# A two-helix minibinder against prefoldin subunit 4

The surface this binder covers on Saccharomycetales prefoldin subunit 4 runs along a helix, polar and nonpolar at one end and rich in basic residues at the other, and takes in two neighboring loops. The binder is a 63-residue pair of helices. All structures and binding effects here are computed predictions, with no laboratory measurement behind them.

Target sequence: MLPADHKPNPEIEVLWEDQERINTFSKLNSRIRVLKDRLKTHEQEKEYLSDVEMELELLDEDDQVQYKIGEAFIYLSQEEALERLQRDTENVDKQIQEEEQQIGETAQQMTALKGLLYGKFGNAINLEA

Starting binder: EEEISEEEEELEEMDEEFEELFKQFNQMFMDFLEQVGGDADPEEKQKMLLMMFQMNFMILMAA

Co-folded model of the target and the binder:
């Protein structure tokens, strides 16, 4: 009767650079969460701007538009709202594009690190949060 | 005017906080290796290091 031994290959040596890979992966995981939260916030802002655009199309030229600046709402003329809408839409689109690019780059780095660590250690480690 | 975004500053601050934790975990790793020296059973040494890696990872992910 032989004892069951399912340990990983004992010749696998845990090295300093393995700790550094885990450190880097953890940092990137936190970074990508922040970027995804920012992306969600900017996508919501873009949705608000789309709602204002629809409102402008329905208004008479004499009407005022309620417009969000920071956390406050103020009333603007149609002309003032249009100027701010154009600027804010351009800004939020740029932010979304940059965040999407950074998320993609970060995910690629994380996938590479995960491949190296799982390739070396198999099921002895768990990098899923 | 040239600006570093508030968003970039936040990520840099987060990186700095992680570096402080990394220093602590790296020191723990080196202390463990020094403490066990050449006397330890290689399989037990490997198990303890992997458990330490997993614990450090979970702490970092909670940060």
């Amino acid at each position: 009767m032989l004892p069951a031994d399912h340990k990983p290959n004992p010749e696998i040596e845990v090295l300093w650079e393995d700790q550094e890979r885990i450190n880097t992966f953890s940092k990137l995981n936190s970074r990508i969460r922040v970027l995804k939260d920012r992306l969600k916030t900017h996508e919501q802002e873009k949705e608000y701007l789309s709602d204002v655009e629809m409102e402008l199309e329905l208004l008479d030229e004499d009407d005022q538009v309620q417009y969000k600046i920071g956390e406050a709402f103020i009333y603007l003329s149609q002309e003032e709202a249009l100027e701010r809408l154009q600027r804010d839409t351009e800004n939020v689109d740029k932010q979304i594009q940059e965040e999407e690019q950074q998320i993609g780059e970060t995910a690629q780095q994380m996938t590479a690190l995960k491949g190296l660590l799982y390739g070396k250690f198999g099921n002895a480690i768990n990098l899923e949060a | 005017e040239e600006e570093i975004s508030e968003e970039e500053e936040e990520l840099e601050e987060m990186d700095e906080e992680f570096e402080e934790l990394f220093k602590q975990f790296n020191q723990m790793f080196m202390d463990f290796l020094e403490q066990v020296g050449g006397d330890a059973d290689p399989e037990e040494k490997q198990k303890m290091l992997l458990m330490m890696f997993q614990m450090n990872f979970m702490i970092l992910m909670a940060a």

Substitutions are always in the binder. Each variant is built on and compared with the incumbent, the best design so far, and its substitutions carry forward only if it takes over.

## The central face and its flanks

Consider Phe18Asn with Asn26Thr and Leu50Val, which is predicted to worsen binding greatly. No reliable pose emerges. Originally, Phe18 lies against target Ser26, Lys27 and Ser30, Asn26 hydrogen-bonds to target Asn23, and Leu50 touches target Val14 and Phe121. Smaller side chains may leave these patches uncovered.

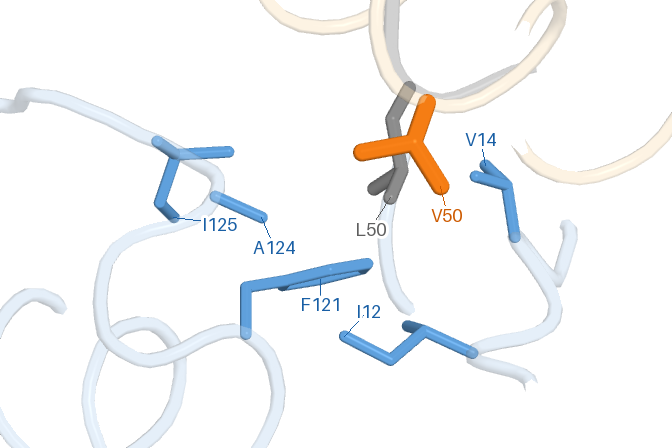
Leu50Val near target Val14 and Phe121, with the old side chain gray, the new one orange and target residues blue. Only one of the repeated predictions is pictured each time, with dashes for its possible hydrogen bonds; a bond that most other predictions lack is treated as absent in the text.

Our calculations indicate that Glu7Arg, Asp15Glu and Phe57Met together strongly disfavor complex formation. The binder cannot be placed confidently. Arg7 could repel target Arg38, which Glu7 contacts, and Met57 removes a ring from target Ile22, Phe25 and Leu127. Glu15 preserves the charge that pairs with target Arg31.

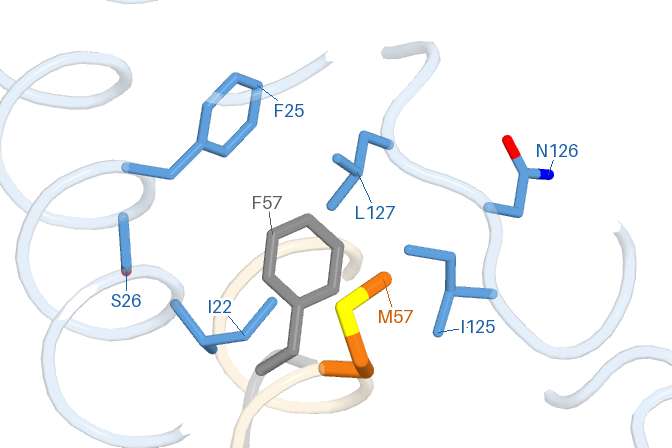
Phe57Met near target Ile22, Phe25 and Leu127.

In simulations, the Phe53Leu/Asn56Gln variant binds far more favorably and becomes the incumbent. Leu53 keeps the ring's contacts with target Asp18, Gln19 and Ile22 while exchanging Val14 for Phe121. Asn56 only grazes target Gln19, whereas the longer Gln56 hydrogen-bonds to both Gln19 and Asn23. Better fit and longer reach may each contribute.

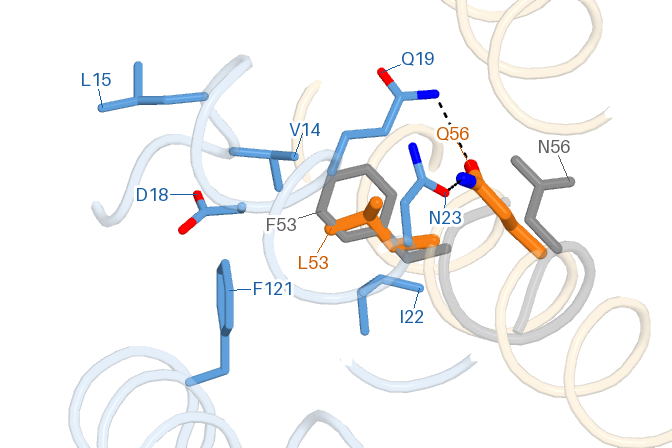
Phe53Leu and Asn56Gln near target Gln19, Ile22, Asn23 and Phe121.

In the Leu11Trp/Leu60Tyr variant, predicted binding is weaker than in the incumbent. Trp11 adds target Val34 and Leu35 to its Arg31 contact, and Tyr60 adds target Ile22. However, binder Glu7 trades its packing and backbone hydrogen bond with target Arg38 for a salt bridge. Extra bulk may disturb the fit.

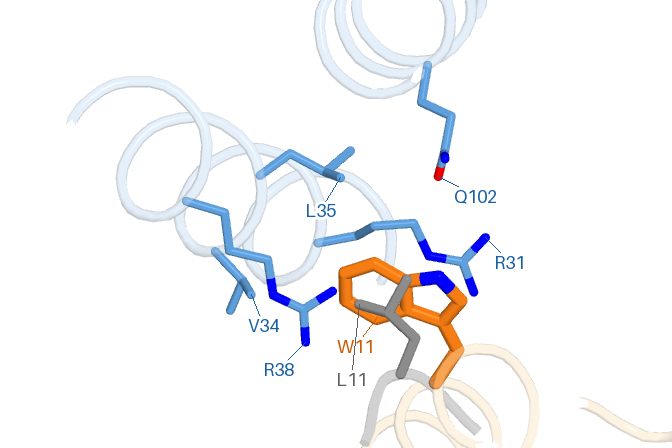
Leu11Trp near target Arg31, Val34 and Leu35.

With Phe18Asp, Gln56Asn and Leu60Asn, predicted affinity drops sharply. There is no trustworthy pose to inspect. Asn56 shortens the side chain that reaches target Gln19 and Asn23, while the other substitutions put polar groups where nonpolar ones cover target Ser26.

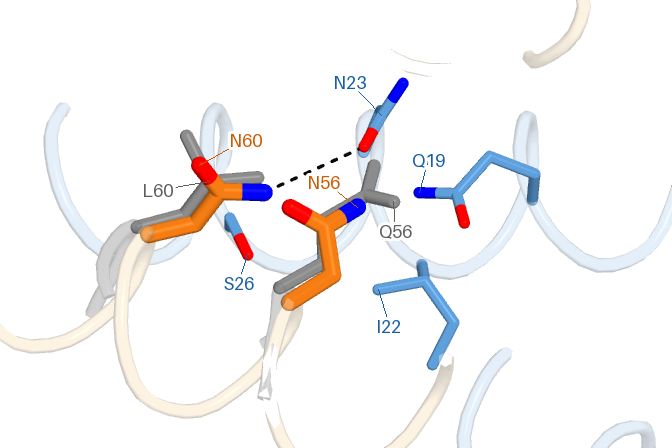
Gln56Asn and Leu60Asn near target Gln19, Asn23 and Ser26.

## The basic patch and the loops

Consider Glu10Leu with Leu49Val, which the model expects to worsen binding considerably. Leu10 forfeits the salt bridge to target Arg38 and only brushes Val34. Val49 still touches target Val14, but binder Gln46 loses its hydrogen bond to that residue's backbone. Either polar loss could matter.

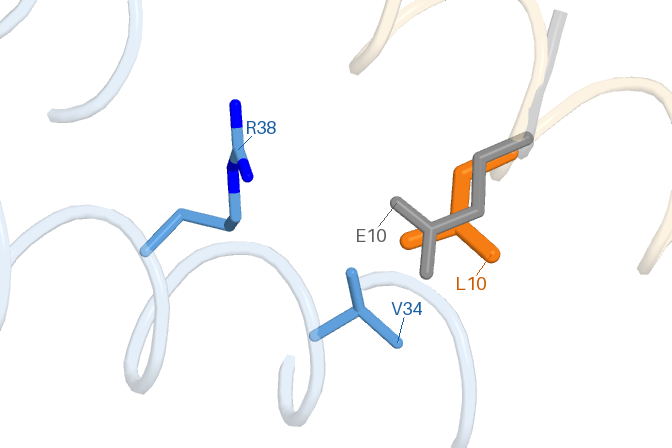
Glu10Leu near target Val34 and Arg38.

Our calculations indicate that Met14Leu with Gln54His strongly disfavors the complex. Branched Leu14 keeps target Ser30 but exchanges Val34 for Arg31. His54 hardly reaches target Asn126, whose backbone accepts or donates a hydrogen bond with Gln54 in the incumbent. A rigid ring may be poorly shaped for that job.

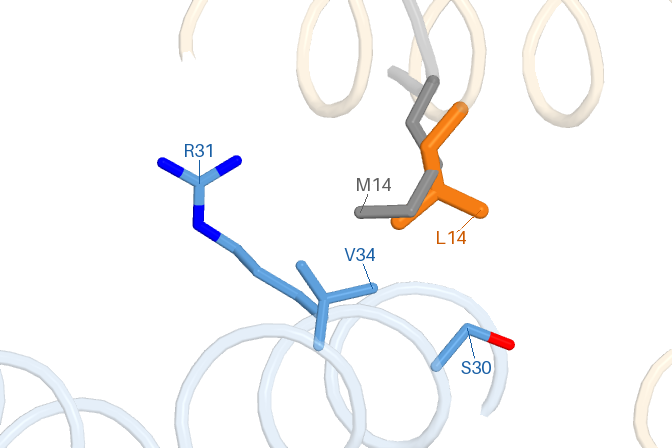
Met14Leu near target Ser30, Arg31 and Val34.

In simulations, the Glu7Trp/Gln54Met/Phe57Tyr variant binds far less favorably. Trp7 rests on target Leu35 and Arg38, but Glu7's backbone hydrogen bond and binder Glu10's salt bridge to Arg38 disappear. Met54 touches target Ile125 in place of bonding to Asn126. Tyr57's new hydrogen bond to the target Leu127 backbone apparently cannot compensate.

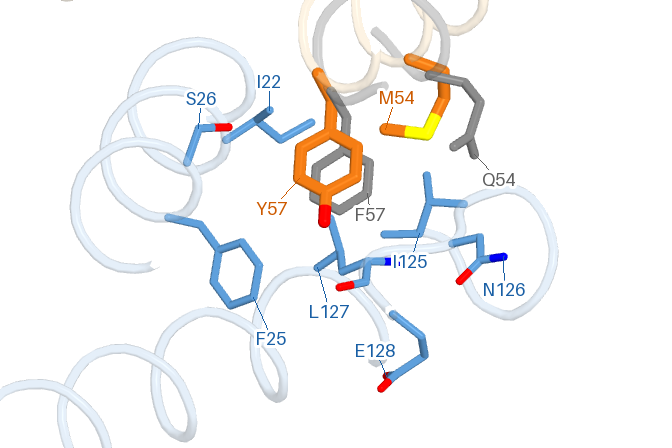
Phe57Tyr and Gln54Met near target Phe25, Ile125, Asn126 and Leu127.

In the Leu11Arg/Leu50Phe variant, modelled binding is much weaker. No dependable pose is found. Arg11 would bring positive charge to target Arg31, and Phe50 may crowd the space leucine fills among target Val14, Phe121 and Ala124.

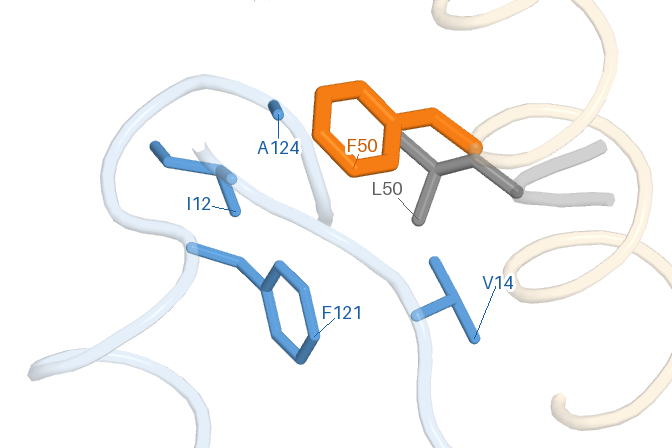
Leu50Phe near target Val14, Phe121 and Ala124.

Given Leu11Glu, Phe29Leu and Gln54Thr, affinity will probably fall steeply. The pose is again uncertain. Glu11 could complement target Arg31, but it gives up leucine's nonpolar surface. Leu29 removes the ring lying on target Gln19, and Thr54 may be too short to reach the target Asn126 backbone.

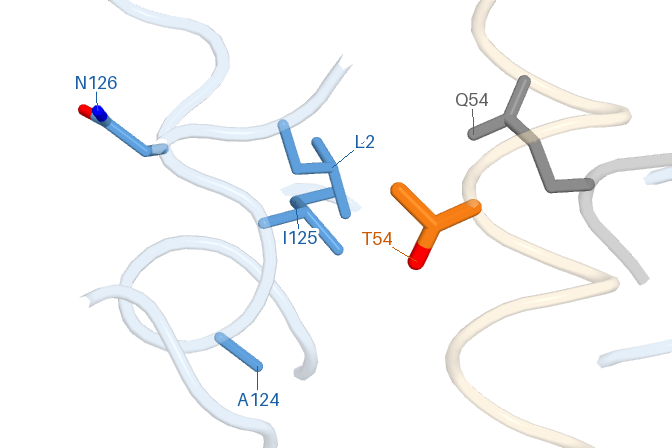
Gln54Thr near target Ile125 and Asn126.

## Around target Val14, Trp16 and Asn23

Consider Phe22Tyr with Gln46Trp, which is predicted to weaken binding markedly. Tyr22 extends its contact from target Asn23 to Gln19 and Glu20. Trp46, though, only skims target Glu13 and Val14, losing glutamine's hydrogen bond to the Val14 backbone. That exposed backbone plausibly prefers a flexible amide.

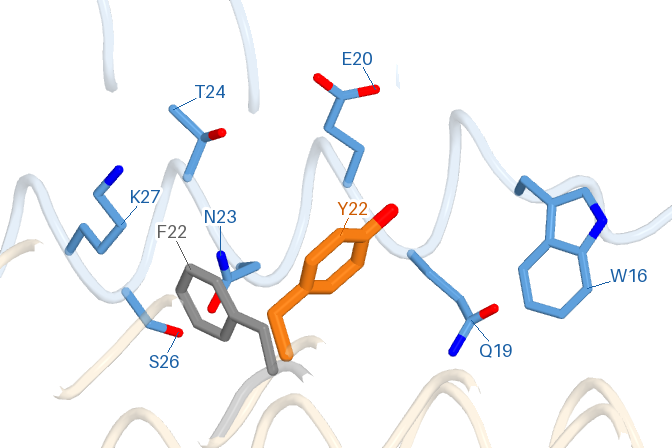
Phe22Tyr near target Gln19, Glu20 and Asn23.

Our calculations indicate that Leu49Tyr with Gln56Val heavily disfavors association. Tyr49 makes only glancing contact with target Val14, where leucine sits snugly, and Val56 cannot hydrogen-bond to target Gln19 or Asn23. Binder Gln46 also loses its backbone partner, suggesting a loosened second helix.

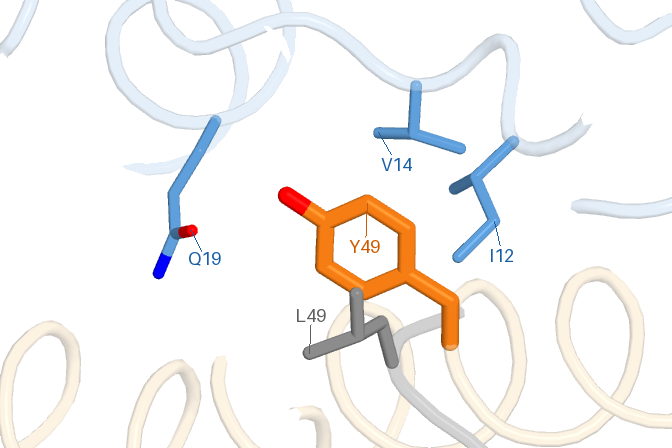
Leu49Tyr near target Val14 and Gln19.

In simulations, the Asp15Leu/Phe22Trp variant binds much less favorably. It yields no convincing pose. Leu15 cannot reproduce the salt bridge to target Arg31, and tryptophan may be too large for Phe22's place against target Asn23.

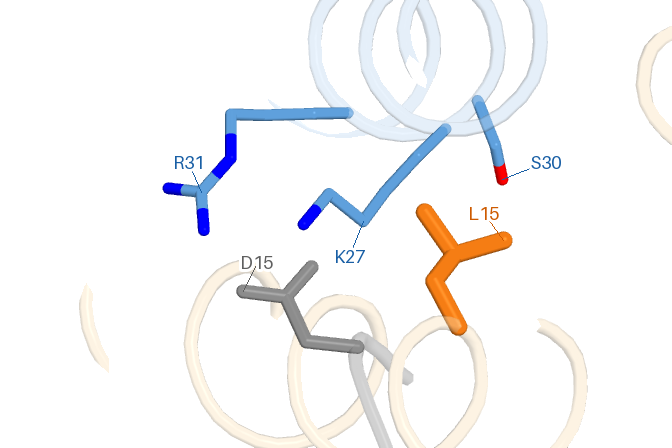
Asp15Leu near target Lys27 and Arg31, with the variant laid onto the earlier design's pose.

In the Phe22Leu/Asn26Trp variant, computed binding is far weaker. The binder shifts, moving residue 22 from target Asn23 to Trp16. Trp26 spreads over target Val14, Leu15, Trp16 and Gln19 but lacks asparagine's hydrogen bond to Gln19. Binder Glu7 loses target Arg38, so local packing seems to come at a distant cost.

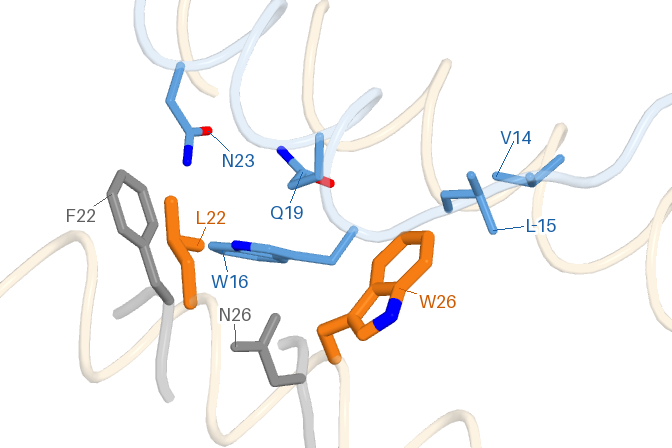
Asn26Trp and Phe22Leu near target Trp16, Gln19 and Asn23, with the old binder laid onto the new pose.

## The edges of the interface

With Asp15Glu, Leu33Met and Met61Ala, predicted affinity rises, giving a new incumbent. The longer Glu15 retains the salt bridge to target Arg31 and also lies against Lys27. Ala61 gives up methionine's packing on target Phe25, Ser26 and Asn29, while its backbone hydrogen-bonds to target Arg33. Residue 33 of the binder has no lasting contact in either form. Glu15 also appears in an earlier, much poorer variant, so its own share is uncertain.

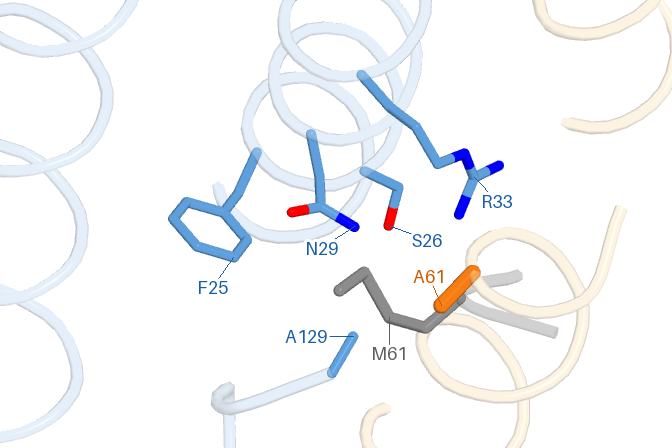
Met61Ala near target Phe25, Asn29 and Arg33.

Consider Glu8Ser with Leu60Ile, which is predicted to improve binding and takes over as incumbent. Residue 8 only grazes target Arg38 before and after, and Ile60 rests on target Ser26 as leucine does. The contacts do not explain the gain.

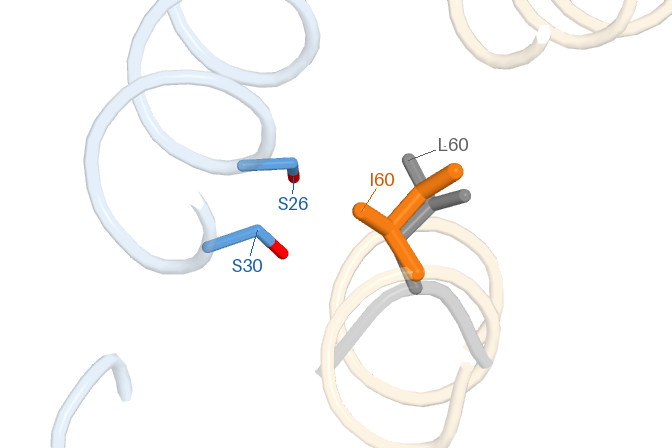
Leu60Ile near target Ser26 and Ser30.

Our calculations indicate that Met28Glu with Ile59Thr is roughly neutral toward complex formation, so the incumbent stays. Neither position contacts the target consistently before or after, which probably explains the tolerance of polar side chains.

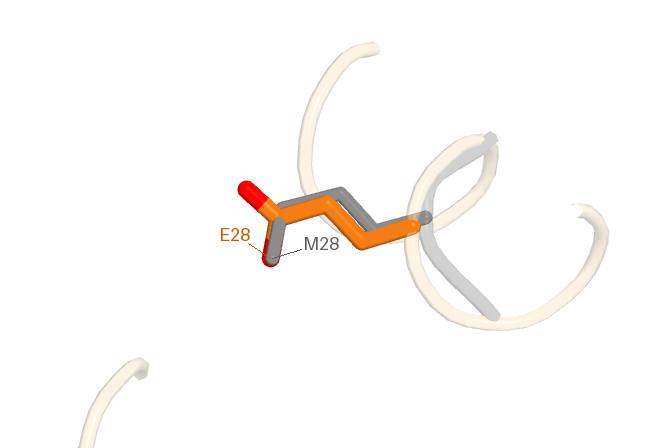
Met28Glu, with no target residue close enough to be drawn.

In simulations, the Lys47Gln/Leu50Ile variant binds about as favorably as the incumbent and does not replace it. Residue 47 has no stable target contact. Ile50 keeps target Phe121 and Ala124 while losing Ile125, suggesting that an aliphatic side chain of the same size suffices.

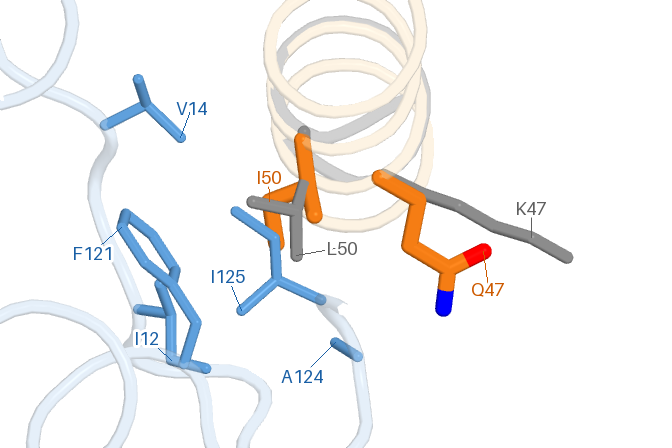
Leu50Ile and Lys47Gln near target Phe121, Ala124 and Ile125.

## The whole interface

The best design carries Glu8Ser, Asp15Glu, Leu33Met, Phe53Leu, Asn56Gln, Leu60Ile and Met61Ala. It has a confidently modelled interface and is predicted to bind far better than the starting binder.

Final binder: EEEISEESEELEEMEEEFEELFKQFNQMFMDFMEQVGGDADPEEKQKMLLMMLQMQFMIIAAA

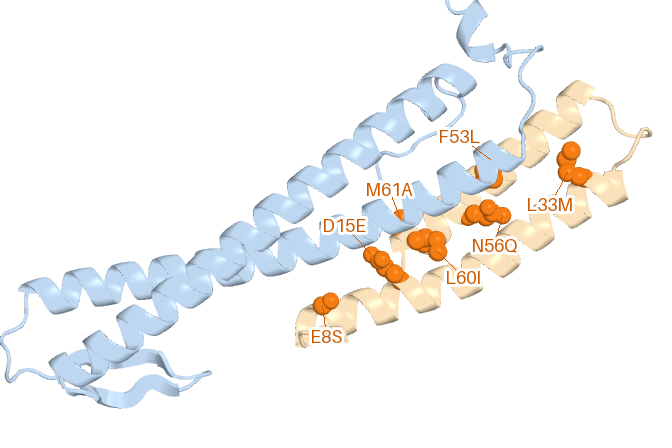
The final complex, with the target pale blue, the binder pale orange and side chains that differ from the start as orange spheres.

Because substitutions come in groups, preferences at single positions remain inferences. On the first helix, the predictions favor glutamates at 7, 10 and 15, facing target Arg38, Arg31 and Lys27. They retain Leu11 and Met14 against target Val34, phenylalanines at 18, 22 and 29 along the target helix, and Asn26 bonding to target Asn23.

On the second helix, they favor medium aliphatic side chains at 49, 50, 53 and 60, with Phe57 against target Phe25 and Leu127. Glutamines at 46, 54 and 56 supply hydrogen bonds to the target's Val14 backbone, Asn126 backbone and Gln19, respectively. Small Ala61 suits the edge by target Arg33.

The predictions argue against placing arginine opposite the basic patch, removing the salt bridges or glutamines, and introducing large aromatics merely to add contact. Binder positions 28, 47 and 59 appear to leave room for change.